The surface covered by this binder consisted of an exposed β-strand, a neighboring helix with several hydrophobic side chains, and the loops around them. It belonged to the SF3 helicase domain of the genome polyprotein of Theiler's murine encephalomyelitis virus. All structures and effects on binding described here were predicted by computation, and none was measured.

Target sequence: IPLASLCEKFKNRHDHSVTRPEPVVVVLRGAAGQGKSVTSQIIAQSVSKMAFGRQSVYSMPPDSEYFDGYENQFSVIMDDLGQNPDGEDFTVFCQMVSSTNFLPNMAHLERKGTPFTSSFIVATTNLPKFRPVTVAHYPAVDRRITFDFTVTAGPHCTTSNGMLDI

Starting minibinder, 84 residues: MIILTYEHGGRRYRFSLEAIRALLGLPPVFDPDREQTLEEKLEALERLEPPEEYESEDQREMLRQYKRAMRDYFRAWFEWKRRQ

Here is the predicted structure of the unmutated complex.
């Protein structure tokens, strides 16, 4: 369990071999307009407020290879996982959700070497299942997911013309 | 309403977003401008109950798992913070 790994890491940090705890991952699946975006914000903010004492959320920039603006926030939102046609989003996902150290790509030289330290990740996707082309073994992505939700907007969340009404 | 559906161990769980928010907002006492002690956080965590309108056996089991995980997390986090 990721939280148990976190406890072990803190106890062993003086051993010089301590690895970071693997982040907890929530995936929100659903078609456009089903409320994934607002749900991801609510969950990421609420978890960081509850566990960290304040809202601490980094939203990954769309279509960027760089973690611009990353400042070691507690929660990370990764939108549209699985939409990158070359599969690099899955590779980055697996790097984030790992116990080994990860240094995100930073555009500015003074930011290079910044470690990834976030504890909680919310990913959204339109895909019902992940079929990553860059990850040789499909379960590698699936096993990293702690909670895998399907998100749907019910009748009371839509207008008579079908638009989301929150 | 927004519904989150979760399948685990051959079982299907359905939560409204409001139920998830209520669980994540229990207790509402995490004030970013006031540092809480570990004991205060643990006491608040132990007092959590599912909101009455969302109570079920599944919610109680999820809450138990949540409390155990968060207890371990708070202890580890406070220990880490003390050593900074």
């Amino acid at each position: 369990i990721p939280l148990a790994s976190l406890c072990e890491k803190f106890k062993n940090r003086h051993d010089h071999s301590v690895t970071r705890p693997e982040p907890v991952v929530v995936v929100l699946r659903g078609a456009a307009g089903q409320g994934k975006s607002v749900t991801s914000q609510i969950i990421a903010q609420s978890v960081s407020k509850m566990a960290f004492g304040r809202q601490s959320v980094y939203s990954m920039p769309p279509d960027s290879e760089y973690f611009d603006g990353y400042e070691n926030q507690f929660s990370v939102i990764m939108d549209d996982l699985g939409q990158n046609p070359d599969g690099e989003d899955f590779t980055v996902f697996c790097q984030m959700v790992s116990s080994t150290n990860f240094l995100p790509n930073m555009a500015h030289l003074e930011r290079k070497g910044t470690p990834f330290t976030s504890s909680f990740i919310v990913a959204t996707t339109n895909l019902p299942k992940f079929r990553p082309v860059t990850v040789a073994h499909y379960p590698a992505v699936d096993r990293r997911i702690t909670f895998d939700f399907t998100v749907t907007a019910g009748p009371h969340c839509t207008t008579s013309n079908g638009m989301l009404d929150i | 309403m927004i519904i989150l559906t979760y399948e685990h161990g051959g079982r299907r769980y359905r939560f409204s977003l409001e139920a998830i928010r209520a669980l994540l907002g229990l207790p509402p006492v995490f004030d970013p401008d006031r540092e809480q002690t570990l004991e205060e956080k643990l006491e608040a965590l132990e007092r959590l109950e599912p909101p009455e309108e969302y109570e079920s056996e599944d919610q109680r089991e999820m809450l138990r798992q949540y409390k155990r995980a968060m207890r371990d997390y708070f202890r580890a986090w406070f220990e880490w913070k003390r050593r900074q």

At the start, the binder's first strand paired with the target's, with backbone hydrogen bonds running from binder Met1, Ile3 and Thr5 to target Gly154, Thr152 and Thr150, respectively. Binder Leu4, Tyr6 and Phe15 gathered around target Phe149, while binder Leu17, Arg21 and Leu24 lay along the target helix. Each round applied substitutions to the template, meaning the best design so far, and was judged against it.

Round 1 combined Tyr6Arg, Val29Ile and Met70Phe, and was predicted to be harmful. Binder Tyr6 had rested against target Phe147 and Phe149, whereas arginine kept only Phe149. Binder Met70 had grazed target Met50, and in a shifted pose the new ring reached target Phe120 and Phe147. Binder position 29 had no lasting contact in either form. Trading an aromatic ring for a charge beside two phenylalanines may have outweighed the gains.

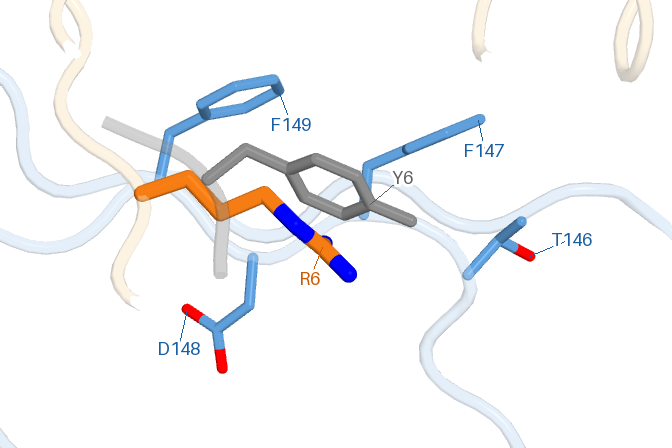
Tyr6Arg beside target Phe147 and Phe149, with the old side chain in gray, the new one in orange and target residues in blue. Each close-up shows one of several predicted models, with close polar atoms joined by dashes; the description keeps to bonds found in a majority of the models.

In round 2, Phe30Asp and Met70Phe gave a design that was inferior by the score. Binder Phe30 had leaned on target Lys49 and Met50, and a short, charged aspartate would plausibly cover their nonpolar parts poorly. The variant could not be placed reliably on the target, so its new contacts were unknown.

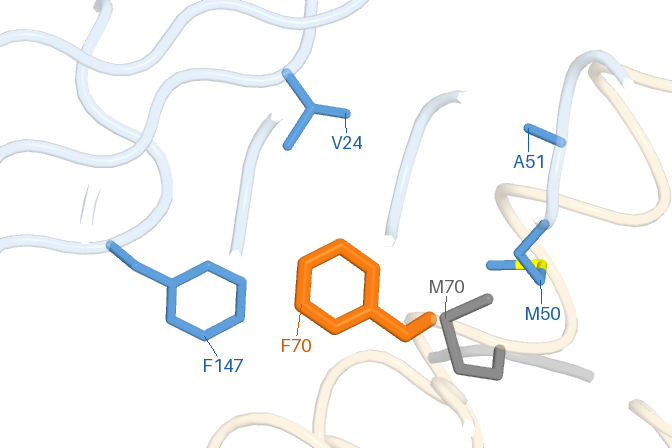
Met70Phe with target Val24, Met50, Ala51 and Phe147.

Thr5Gln, Trp77Val and Arg83Tyr, tried in round 3, were computed to be unfavorable. The set removed a likely repulsion between binder Arg83 and target Arg13, but it also took a strand-favoring threonine from the paired strand and shrank binder Trp77, which had brushed target Phe52. No dependable binding geometry emerged to separate these effects.

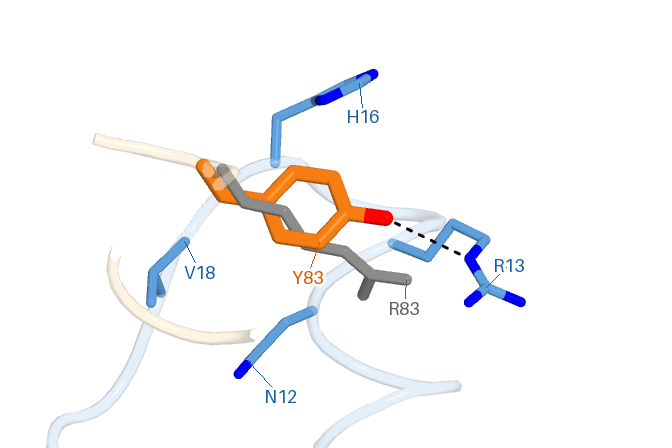
Arg83Tyr near target Arg13, His16 and Val18, with the old binder laid onto the new pose.

Round 4 introduced Ile3Thr, Ala76Tyr and Arg83Gln, and the result was expected to be a weaker binder. Its placement was uncertain. Binder Ile3 had bonded to target Thr152 through its backbone, which threonine could also do, and binder Ala76 had only skimmed target Phe10, so the old contacts offered no clear cause. Removing the charge near target Arg13 again did not rescue the set.

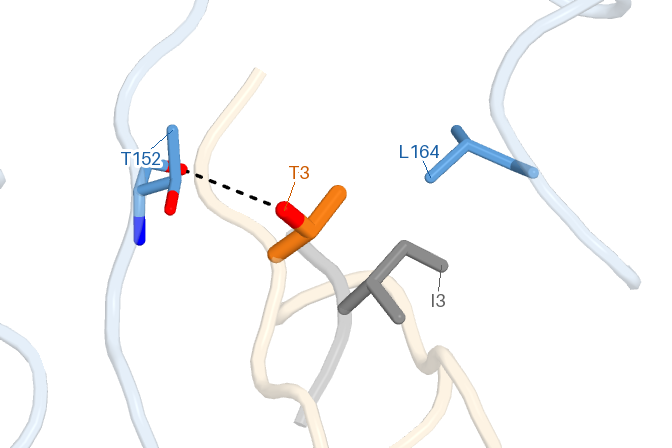
Ile3Thr with target Thr152 and Leu164.

Arg21Tyr, Phe30Ile and Ala76Leu followed in round 5 and were predicted to destabilize the complex. Binder Arg21 had lain against target Ile42, and binder Phe30 against target Lys49 and Met50. Reshaping both may have spoiled the fit along the helix, although the new arrangement was too uncertain to confirm it.

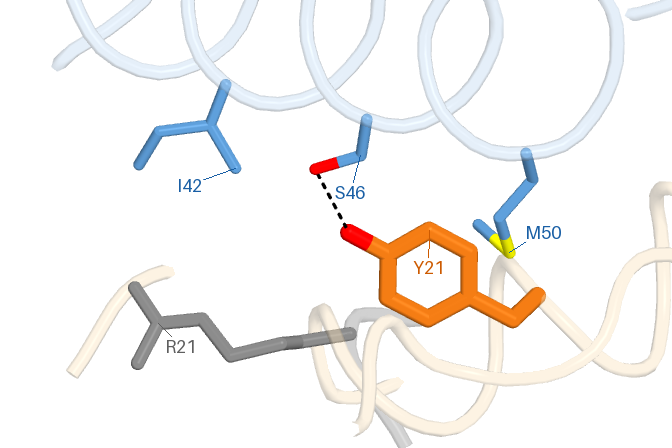
Arg21Tyr by target Ile42, Ser46 and Met50, with the old binder superimposed on the new pose.

For round 6, the substitutions were Tyr6Arg, Tyr13Gln and Phe30Pro, and the design was far inferior by the score. The binder lost aromatic rings from two contact sites, one at target Phe147 and Phe149 and the other at target Lys49 and Met50. Its Tyr13 had made no persistent contact. The lost rings offered a likely explanation, but the model settled on no clear docking.

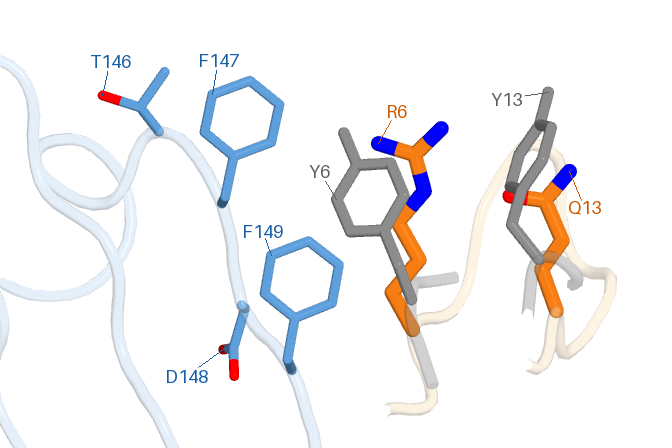
Tyr6Arg and Tyr13Gln with target residues Thr146 through Phe149.

Round 7 tested Tyr6Leu, Trp80Thr and Arg83Glu, which together were predicted to be harmful. Leucine kept binder position 6 hydrophobic, glutamate could in principle attract target Arg13, and binder Trp80 had no regular partner to lose. With the pose again unresolved, the missing tyrosine ring was only a suspect. The starting design remained the template.

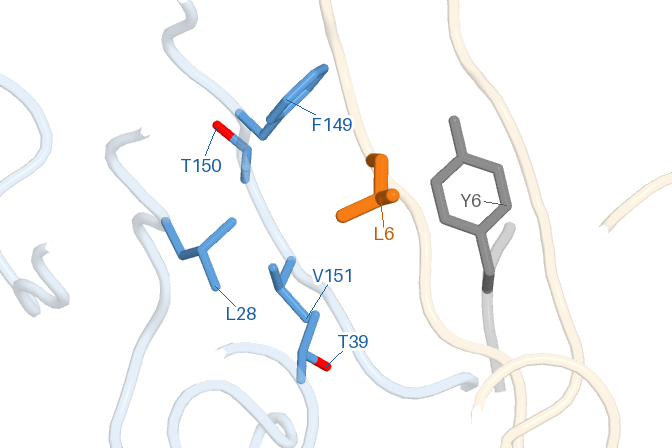
Tyr6Leu near target Thr39, Phe149 and Val151, with the old binder overlaid on the new pose.

Round 8 brought Pro28Leu, Lys41Tyr and Met70Phe, a set computed to be strongly favorable. Binder Leu28 met target Met50 where proline had made no stable contact, and binder position 41 went from grazing that methionine to resting on target Leu3. Binder Phe70 settled against target Val24, Val47 and Met50. As the pose shifted, binder Met62, Gln65 and Tyr73 in the third helix gained target Phe149, Phe147 and Pro21, respectively, while binder Phe30 lost target Met50.

Broader hydrophobic burial probably explained the gain. Met70Phe had also appeared in two losing sets, so it could not take the credit alone. All three substitutions entered the template.

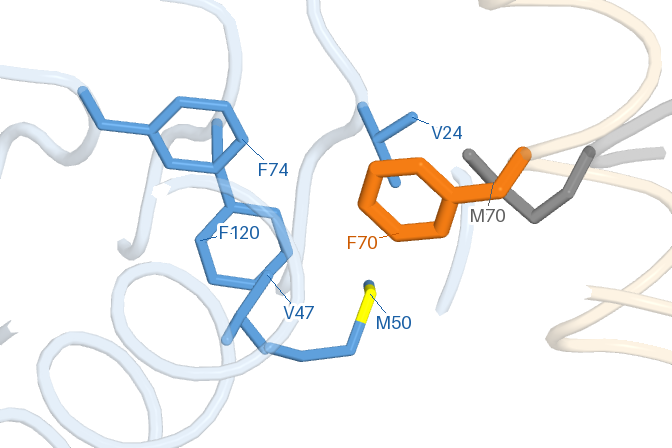
Met70Phe among target Val24, Val47, Met50 and Phe120, with the old binder laid onto the new pose.

With Leu4Lys, Thr5Asn and Tyr66Met, the round 9 design was expected to be a much weaker binder. Binder Leu4 had sat against target Thr39 and Phe149, and binder Tyr66 against target Met50. No trustworthy pose was obtained, but a charge at a largely nonpolar site, next to an asparagine poorly suited to β-structure, could have undermined the strand pairing.

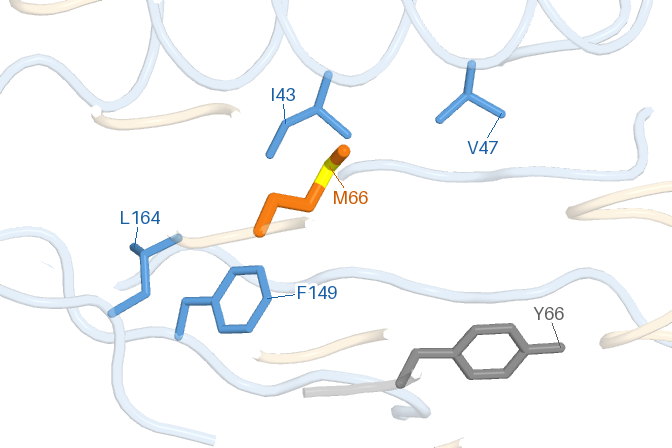
Tyr66Met with target Ile43, Val47 and Phe149, the old binder superimposed on the new pose.

Leu26Gln, Val29Ile and Tyr66Ile made up round 10 and were predicted to stabilize the complex. Binder Ile29 reached target Ala51 and Phe52, where valine had found no steady partner, and binder position 66 switched from target Met50 to Phe147. Binder position 26 still only brushed target Met50. Binder Leu24 gained target Met50 but lost Ile43, and binder Leu28 added target Ala51. Since Ile29 had made no lasting contact in round 1, its reach probably depended on the altered loop or pose. This design became the template.

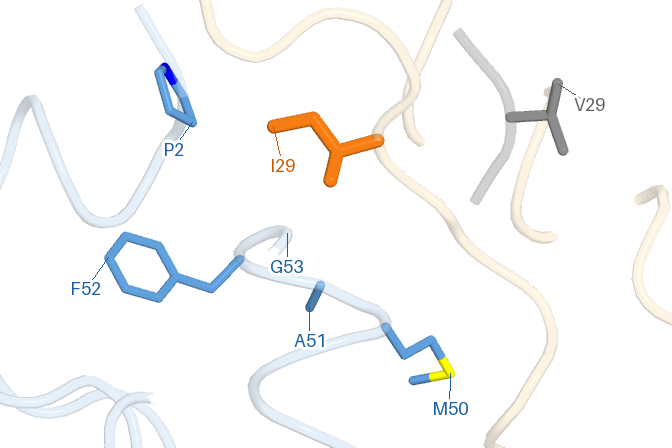
Val29Ile by target Met50, Ala51 and Phe52, with the old binder overlaid on the new pose.

Round 11 applied Gln26Thr, Phe70Ile and Trp77Tyr, and was computed to be strongly unfavorable. Binder Phe70 had pressed on target Val47 and Met50, but isoleucine held no consistent contact. The pose moved, and binder Leu24 lost target Ser46 and Met50. Binder Tyr77 kept target Pro21 and added Phe10, while binder position 26 stayed marginal. The shorter, β-branched residue at position 70 was therefore the likeliest cause.

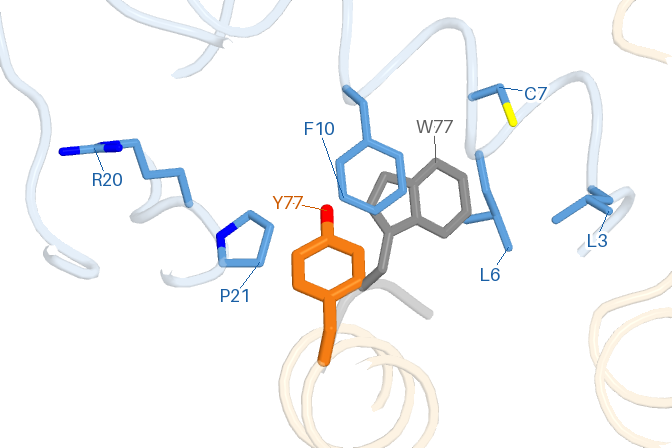
Trp77Tyr with target Phe10, Arg20 and Pro21.

Phe15His and Gln65Asn, in round 12, were predicted to be harmless but of no clear benefit. Histidine loosened the contact that binder Phe15 had made with target Phe149, while asparagine stayed on target Phe147. Binder Tyr6 and Ile66 lost that ring, perhaps offset by gains that included a hydrogen bond from binder Trp80 to target His16. The template was kept.

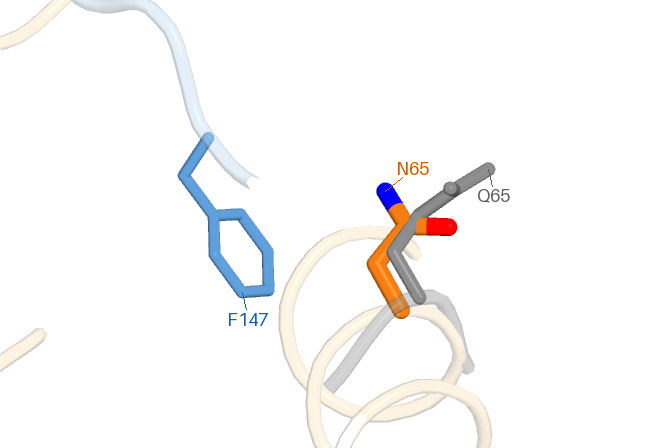
Gln65Asn beside target Phe147.

In round 13, Ile66Phe, Phe70Met and Trp77Tyr left the design about level by the score. Binder Met70 only skimmed target Val24 and Ala51, but binder Phe66 spanned target Met50 as well as Phe147, possibly making up for the ring removed one helical turn away. Binder Tyr77 retained target Pro21, and its tolerance here suggested that it had not driven the loss in round 11. None of these substitutions was carried forward.

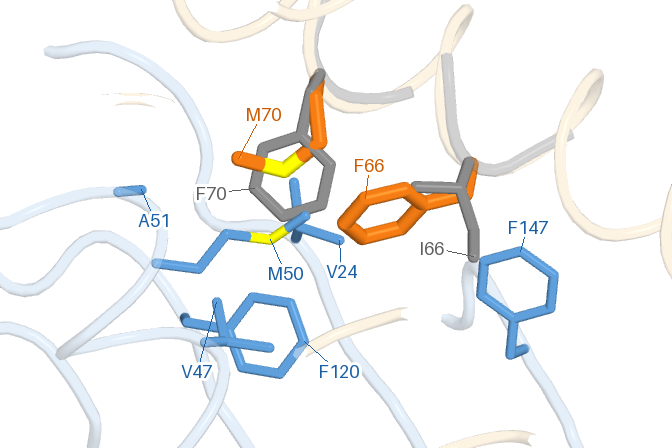
Phe70Met and Ile66Phe with target Val24, Met50, Ala51 and Phe147.

Round 14 paired Glu39Asp with Leu48Met and was predicted to be slightly helpful. Binder position 39 had no steady contact before or after, and binder Met48 gained just a glancing one with target Met50. Binder Phe70 recovered target Val24, lost in round 10, while binder Phe15 let go of target Phe149. These contacts did not clearly explain the small gain. Both substitutions were kept.

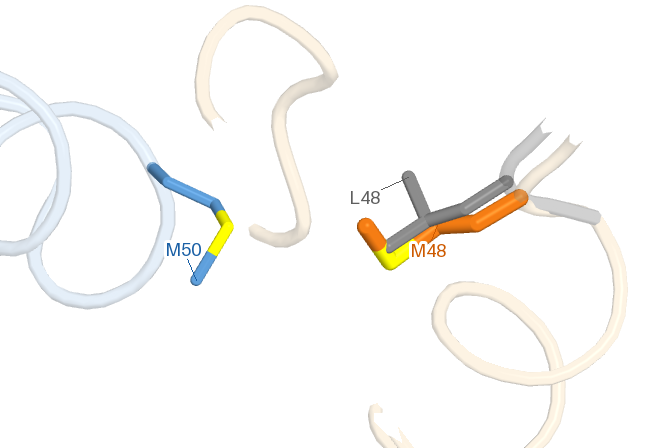
Leu48Met beside target Met50.

The round 14 design was the best overall, far superior to the start by the score and with a confidently predicted interface. It carried Leu26Gln, Pro28Leu, Val29Ile, Glu39Asp, Lys41Tyr, Leu48Met, Tyr66Ile and Met70Phe.

Final sequence: MIILTYEHGGRRYRFSLEAIRALLGQPLIFDPDREQTLDEYLEALERMEPPEEYESEDQREMLRQIKRAFRDYFRAWFEWKRRQ

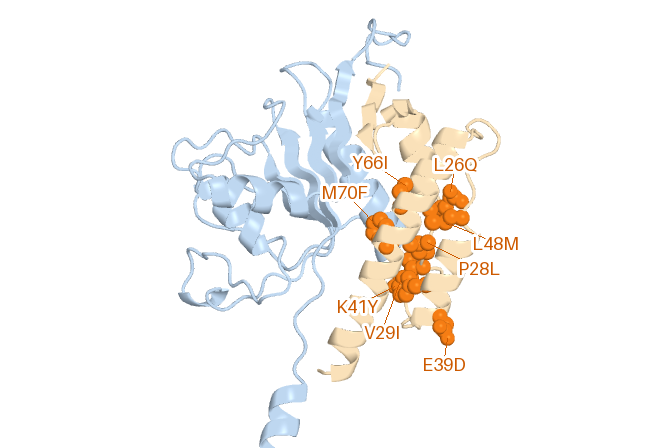
The whole final complex, with the target in pale blue, the binder in pale orange and side chains that differ from the start as orange spheres.

Overall, the predictions favored a binder that paired a strand with target Thr150 to Gly154 and covered the adjoining hydrophobic surface. On that strand, they favored keeping nonpolar Leu4 against target Phe149 and aromatic Tyr6 against target Phe147 and Phe149. Aliphatic side chains at binder positions 17, 24, 28 and 29 suited the target helix from Thr39 to Phe52. The binder's third helix did best with a large hydrophobic ring reaching target Met50, supplied by Phe70 or apparently by Phe66. In the final model, that helix also covered target Phe147, and its Tyr73, Trp77 and Trp80 surrounded target Pro21.

The predictions disfavored sets that put charged or more polar residues in the paired strand, removed the ring at binder position 6 or 30, or left isoleucine at both 66 and 70. No set that replaced binder Arg83 was computed to help. Because every round changed several residues, these preferences were inferred from combinations and not established for single substitutions.